One leucine, flanked by a glutamate on one side and three consecutive aspartates on the other, marks this site on the bacterial copper chaperone CopZ. The binder is an antibody Fv.

Target: MADKREILNVGGMSCEMCAKSVARALKTLDGVHHVKVELDDDLVEVDYDESKVELAALKKAVEEAGYDIV

Starting design: VH: QVQLQESGPGLVKPSETLSLTCTVSGGSIEISKRRWGWIRQPPGKGLEWIGSIYRGGITSYNPSLKSRVTISVDTSKNQFSLKMNSMTAADTAVYYCARILRTLILDGGSRLVRSFAYWGQGTLVTVSS VL: QSALTQPPSVSGAPGQRVAISCTGSSANIGAGNSVHWYQQLPRTAPKLLIYGNKFRASGVPDRFSGSQSGTSASLVITGLQPEDEADYFCQSFDDSLNAEVFGTGTKVTVL

In silico complex, binder last:
């Protein structure tokens, strides 16, 4: 397994429920291992298997959840 | 990465007021979103939380110190400060400022944790006549 | 007395395993409040090591691990290295005291 870590700057996460929505959207993708949201910096850290999911799919999942990638 | 640096007098007389400042660099204090705290450590002893400031100026204080402590922020200088009245020899300690992070963890369910993630180098304050 | 109690010291030879307990109560760890761990090297500031009971902070080697059960928590160091010689503090929130509380601290000695 090829683990990769990406840090996304996600705009519009103003509350805990917003962060939960983003984290849940990412966690449902096959190949995503862990999602951490640093709420006060608008950062989302994703650990994933790059052979199963691409960065573009991570970004699309965030956007489909209703939030902007900055 | 934000960096924190404490400044202030190293020597304070008994009954006087301690005033310390934490200067934030490499990033903004951004008090509307970010959280900051003060912790102290008497020489050779453990750590004691003094208080925290967050959400535009809301403060939380250790109840054992609350009557003597004020934490404030100056966003124009990218600084936050500690005042502690009525200092005694028991208040001799290394004083640290720190940044508090809130992290959402998906761990069976979801939970929000708060940790003291970044610390200044500390400044020794001695209370002596 | 202290809301979070740790052994004053533990020791091990290089490569061995050491464990540090953090004994709390129903007012802190037992209330579901997360446990964090800090490493303090001699004459330096504390550094966040473990947060949220078991998650390693950035740059922390995987030989450090944390766990929580009931009213207690544990920090385990495997493959002990000379540079691990430091003081270690647990930390949680105490609902009764309405305060962040740190453990009494444990000095780890590498033999």
């Amino acid at each position: 397994m090829a683990d990769k870590r990406e840090i996304l700057n996600v705009g519009g996460m103003s509350c805990e429920m917003c962060a939960k929505s983003v984290a849940r959207a990412l966690k449902t993708l096959d190949g995503v291992h862990h999602v951490k949201v640093e709420l006060d910096d608008d950062l989302v850290e994703v650990d994933y298997d790059e052979s199963k999911v691409e960065l573009a799919a991570l970004k699309k999942a965030v956007e489909e959840a209703g939030y902007d990638i900055v | 990465q934000v960096q924190l640096q404490e400044s202030g007098p190293g020597l304070v007389k008994p009954s006087e007021t301690l005033s310390l400042t934490c200067t934030v660099s490499g990033g903004s204090i951004e008090i509307s979103k970010r959280r900051w705290g003060w912790i102290r450590q008497p020489p050779g002893k453990g750590l004691e939380w003094i208080g925290s400031i967050y959400r535009g100026g809301i403060t939380s204080y250790n109840p054992s110190l609350k009557s003597r402590v004020t934490i404030s922020v100056d966003t124009s200088k990218n600084q936050f400060s500690l005042k502690m009245n009525s200092m005694t020899a028991a208040d001799t300690a290394v004083y640290y400022c720190a940044r508090i992070l809130r992290t959402l963890i998906l761990d069976g369910g979801s939970r929000l944790v708060r940790s003291f993630a970044y610390w200044g180098q500390g400044t020794l304050v001695t209370v002596s006549s | 007395q202290s809301a979070l109690t740790q052994p004053p010291s533990v020791s091990g030879a290089p490569g061995q395993r050491v464990a540090i307990s953090c004994t709390g109560s129903s007012a802190n760890i037992g209330a579901g409040n997360s446990v964090h761990w800090y490493q303090q090297l001699p004459r330096t500031a504390p550094k966040l090591l473990i947060y949220g009971n078991k998650f390693r902070a950035s740059g922390v080697p995987d030989r450090f691990s944390g766990s929580q059960s009931g009213t207690s928590a544990s920090l385990v160091i495997t493959g002990l290295q000379p540079e691990d010689e430091a003081d270690y503090f647990c930390q949680s929130f105490d609902d009764s005291l309405n305060a962040e509380v740190f453990g009494t601290g444990t000095k780890v000695t590498v033999l």

Computation, not measurement, supplies every structure and every verdict on binding. H: and L: mark the binder's heavy and light chains, each numbered sequentially; unprefixed residues belong to the target. Each trial edits the incumbent, the best design so far. The first incumbent, the starting design, cannot be placed reliably on CopZ.

## Trial 1: Proline in CDR-H1

What does H:R34P do?

Result: The variant scores below the incumbent. Proline removes a charge and restricts the backbone, but neither design has a dependable pose to explain the drop.

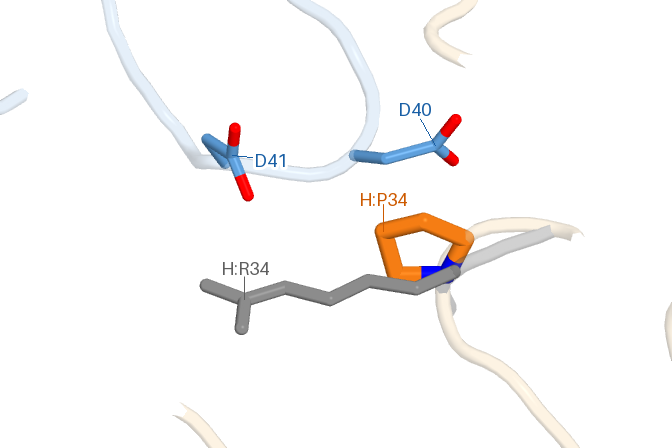
H:R34P near D40 and D41, with the old side chain gray, the new one orange and target residues blue. These views use one predicted model apiece and draw its polar contacts as dashes; the text follows the consensus of the predictions, so the two can differ.

## Trial 2: Lysine and alanine

How does H:R34K fare alongside H:G56A in CDR-H2?

Result: A weaker binder is expected. Lysine keeps the positive charge and alanine adds only a methyl group. With placement still uncertain, the cause is unknown.

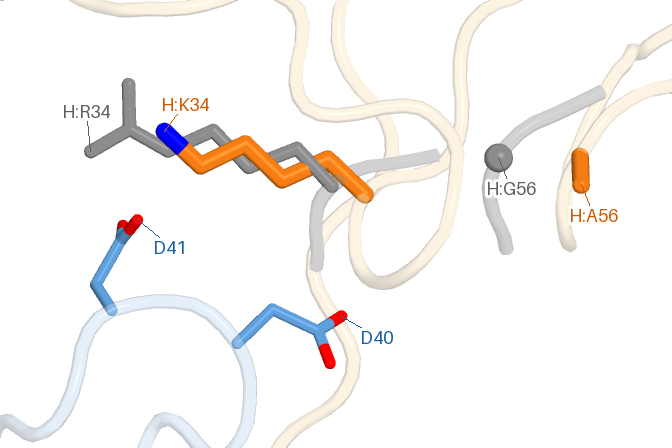
H:R34K and H:G56A, with D40 and D41.

## Trial 3: Leucine and glutamine

What about H:R34L with H:S110Q in CDR-H3?

Result: The pair scores below the incumbent. One edit removes a charge and the other lengthens a polar side chain, but no trustworthy interface emerges to interpret.

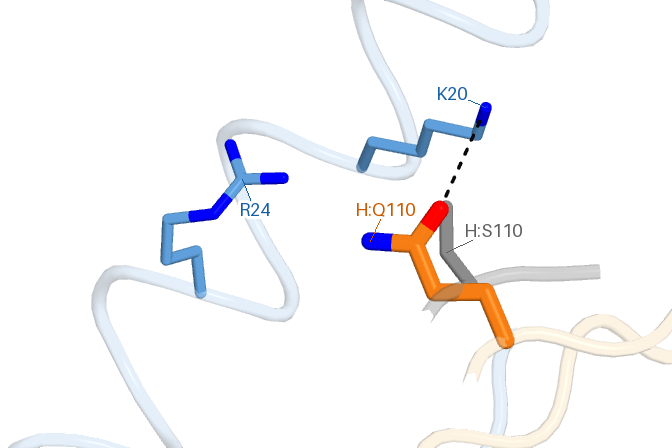
H:S110Q, with K20 and R24.

## Trial 4: Alanine in CDR-H1

How does H:K33A compare?

Result: It is expected to be a weaker binder. Losing a positive charge might matter against an acidic surface, though the pose remains unresolved.

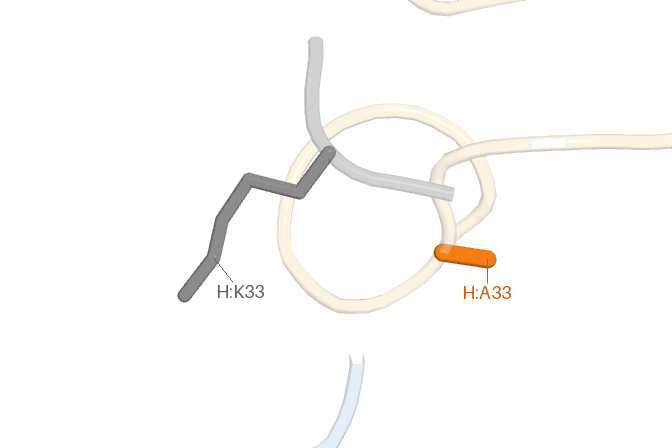
H:K33A, with the old binder overlaid on the new pose and no target residue close enough to draw.

## Trial 5: Arginine in CDR-H3

What follows from H:L101R?

Result: The variant scores above the incumbent and replaces it. A credible pose appears, in which H:R101 lies against E38 and forms a salt bridge with it. Leucine cannot pair with a carboxylate, so the added charge probably helps anchor the loop.

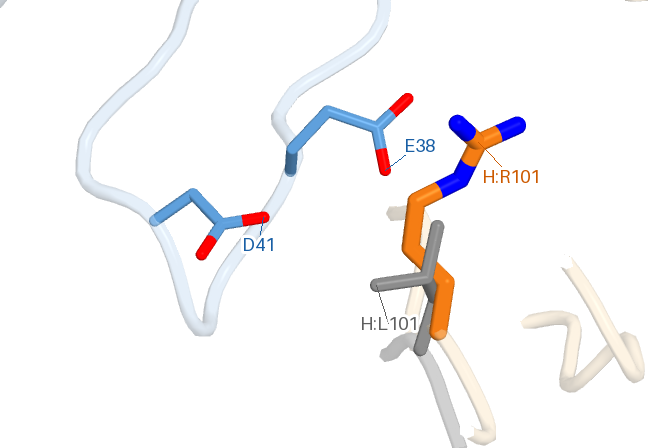
H:L101R, with E38 and D41.

## Trial 6: Lysine and threonine

How do H:R99K and H:I105T, both in CDR-H3, fare?

Result: The design is expected to be a weaker binder. H:K99 keeps the salt bridge to D41, and H:T105 still rests on K36. Elsewhere, H:L112 gains packing on E16 and L39, but H:R102 leaves L39, L:Y51 leaves K36, and H:L106 loses its backbone hydrogen bond with V35. The smaller side chains may let the loop shift.

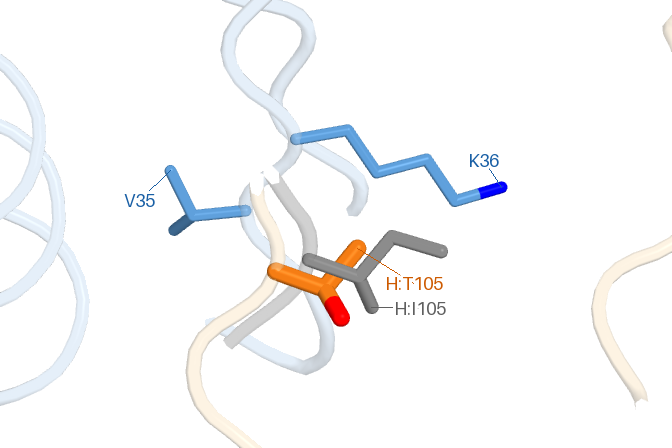
H:I105T, with V35 and K36.

## Trial 7: Two aromatics and a glutamate

What happens when CDR-H3 takes H:L104Y, H:G108E and H:L112W?

Result: This design scores far above the incumbent, and all three edits carry forward. H:L112 only grazed L39, whereas tryptophan covers E16, A19 and L39. At H:104, packing moves from A19 and K20 to K20 and A23, while the backbone hydrogen bond with V37 survives. H:E108, like the glycine, makes no lasting contact.

H:R102 gives up its L39 contacts and gains a salt bridge to E16, and H:D107 settles against H34. Broad rings plausibly suit the helix surface left open by small alanines, although no edit is tested alone.

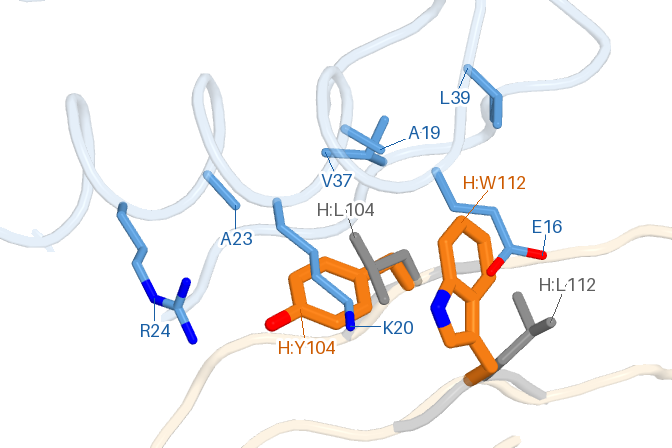
H:L104Y and H:L112W, with target residues including E16, A19, K20, A23 and L39.

## Trial 8: Aspartate in CDR-H1

What does H:E30D change?

Result: It scores about level with the incumbent, which stays. Neither acid touches the target consistently, which may explain the tolerance. H:R102 adds a backbone hydrogen bond to D40 without evident benefit.

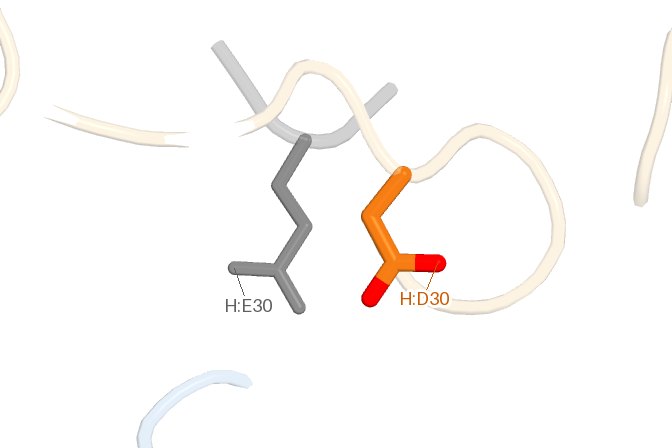
H:E30D, with no target residue near enough to show.

## Trial 9: Proline and alanine

How does H:R34P fare when joined by H:R102A?

Result: Expect a weaker binder. H:R34 formed a salt bridge with D41, while proline merely brushes D40. Alanine at H:102 trades salt bridges to E16 and D40 for a backbone hydrogen bond with L39. H:R35 takes over those bridges, but H:K33 loses D40 and D42. The acidic loop appears to be left short of positive partners.

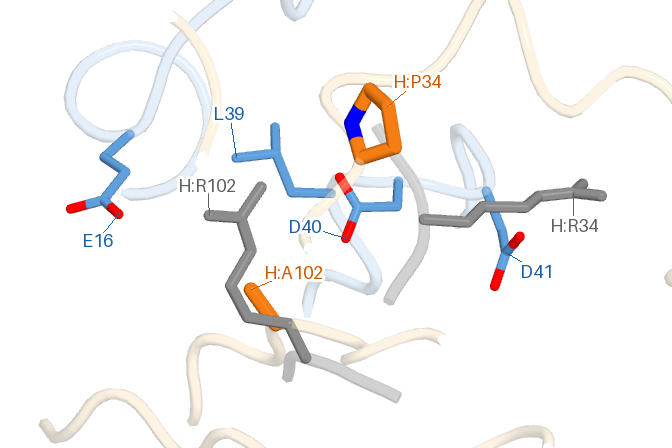
H:R102A and H:R34P, with E16, L39, D40 and D41.

## Trial 10: Histidines and a tryptophan

What comes of H:R34H, H:T103W and H:D107H?

Result: The variant scores far below the incumbent and can no longer be placed reliably. The original residues met D41 (H:R34), K36 and E38 (H:T103), and H34 (H:D107). Mostly neutral histidine is a poor substitute in a salt bridge, and tryptophan may crowd the strand, but these effects cannot be separated.

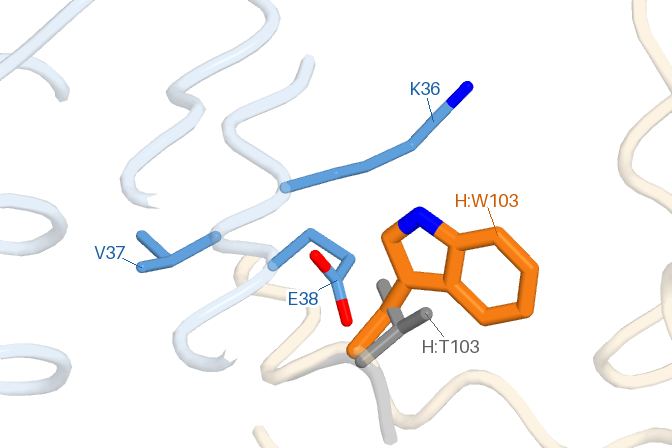
H:T103W, with K36, V37 and E38.

## Trial 11: Histidine and valine

How do H:K33H and H:L106V compare?

Result: Together they are expected to make a weaker binder. H:K33 packed on D40 and paired with D42; histidine only skims S14 and D40. Valine at H:106 keeps K27 and the backbone bond with V35 but loses A23. Less charge and shorter reach could both contribute.

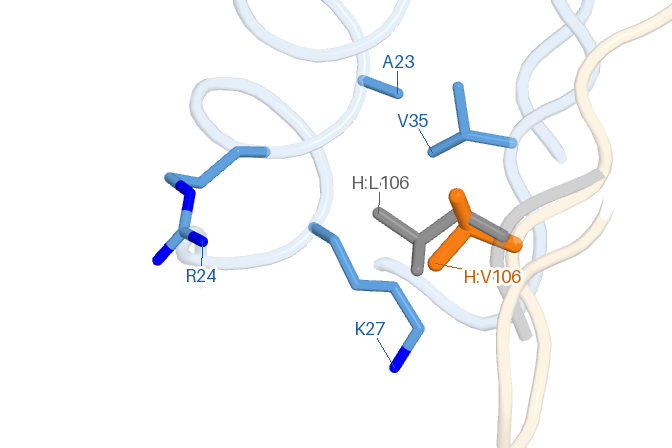
H:L106V, with A23, R24, K27 and V35.

## Trial 12: Three CDR-H3 positions

What is the effect of H:T103Y, H:I105N and H:L106F?

Result: The design scores far below the incumbent, with no dependable pose. Previously H:T103 and H:I105 lay against K36, and H:L106 against A23 and K27. Two bulky rings and a polar amide may disrupt this close fit along the strand and helix.

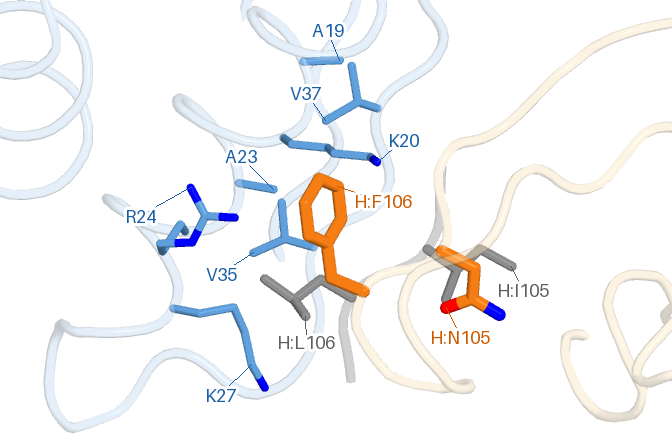
H:L106F and H:I105N, with target residues including A23, K27, V35 and V37.

## Trial 13: An edit in each chain

What does H:D107G do together with L:R56E in CDR-L2?

Result: The variant is expected to be a stronger binder and becomes the incumbent. L:R56 had no stable contact, whereas glutamate forms a salt bridge with R5. H:D107 packed on H34, and glycine only lightly touches K27, H33 and H34. The new charge pair is a plausible cause, though glycine's flexibility may also help.

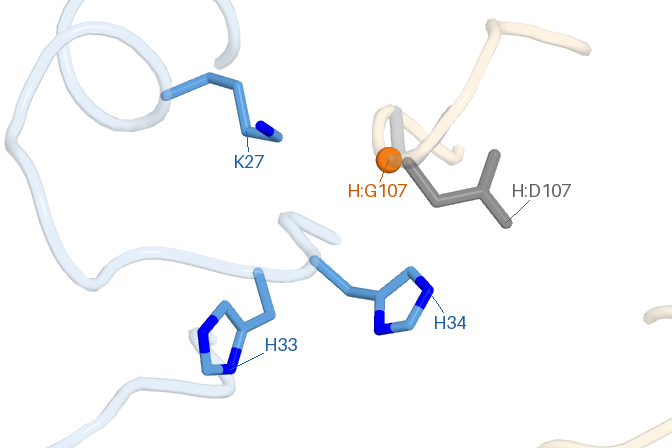
H:D107G, with K27, H33 and H34.

## Trial 14: Tyrosines and a threonine

How do H:R34Y, H:S60T and L:F55Y fare?

Result: They score far below the incumbent. H:Y34 packs on D40 but lacks arginine's salt bridge to D41 and hydrogen bond to the D40 backbone. L:Y55 keeps K36 but loses H34, and H:60 in CDR-H2 remains without steady contact.

H:K33 also loses L39, D40 and D42. New hydrogen bonds, from H:R102 to L39 and H:Y118 to D41, apparently cannot make up for the lost charge pairs.

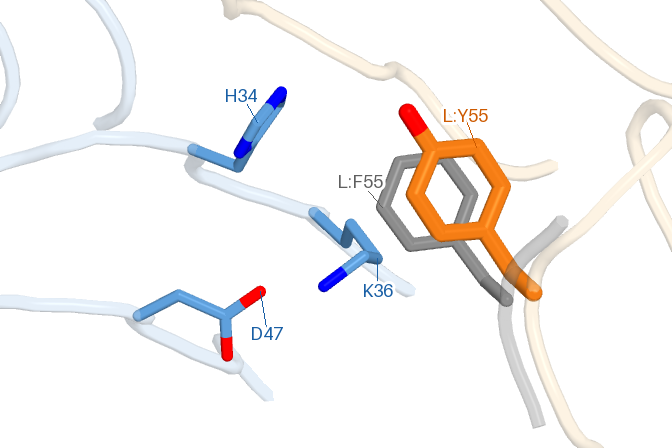
L:F55Y, with H34, K36 and D47.

## Trial 15: Glutamine and arginine

What follows from H:Y104Q with H:Y118R in CDR-H3?

Result: A far weaker binder is expected, and the pose becomes uncertain. H:Y104 covered A19, K20 and A23 and bonded to the V37 backbone, while H:Y118 just grazed D41. Losing the ring's packing is a likely cause, but the added arginine cannot be ruled out.

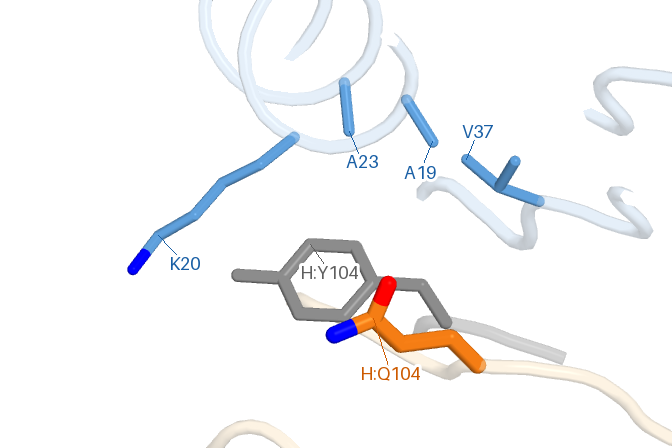
H:Y104Q, with A19, K20, A23 and V37.

## The resulting design

The best design comes from trial 13 and carries H:L101R, H:L104Y, H:D107G, H:G108E, H:L112W and L:R56E. It scores far above the start, with a confidently modelled interface.

Final design: VH: QVQLQESGPGLVKPSETLSLTCTVSGGSIEISKRRWGWIRQPPGKGLEWIGSIYRGGITSYNPSLKSRVTISVDTSKNQFSLKMNSMTAADTAVYYCARIRRTYILGEGSRWVRSFAYWGQGTLVTVSS VL: QSALTQPPSVSGAPGQRVAISCTGSSANIGAGNSVHWYQQLPRTAPKLLIYGNKFEASGVPDRFSGSQSGTSASLVITGLQPEDEADYFCQSFDDSLNAEVFGTGTKVTVL

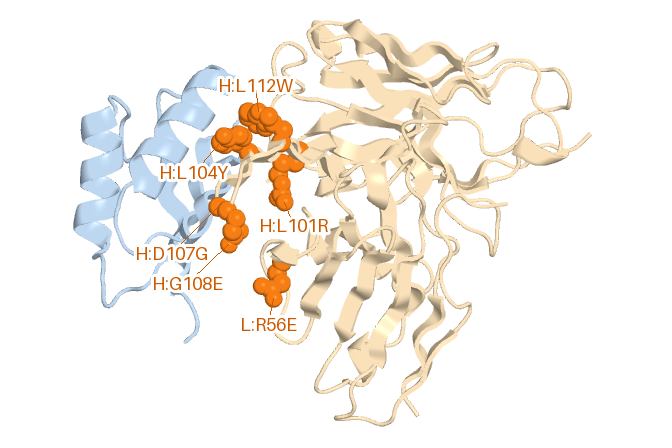
The whole final complex, with the target pale blue, the binder pale orange and side chains changed from the start as orange spheres.

## What CopZ wants

The predictions favor long, positive side chains facing the acidic residues: H:K33 at D42, H:R34 and H:R99 at D41, H:R101 at E38, and H:R102 at E16 and D40. Only H:R101's gain is isolated by a single edit.

Along the helix, they favor nonpolar surface: aromatic H:Y104 and H:W112 around A19, and H:L106 against A23, R24 and K27. H:Y104 and H:L106 also make backbone hydrogen bonds with V37 and V35. Nearby, H:T103 and H:I105 rest on K36, L:F55 covers H34 and K36, and acidic H:E108 and L:E56 meet H34 and R5.

The predictions argue against replacing H:K33 or H:R34, placing bulky rings at H:103, or shrinking H:I105, although most of this evidence comes from combined edits.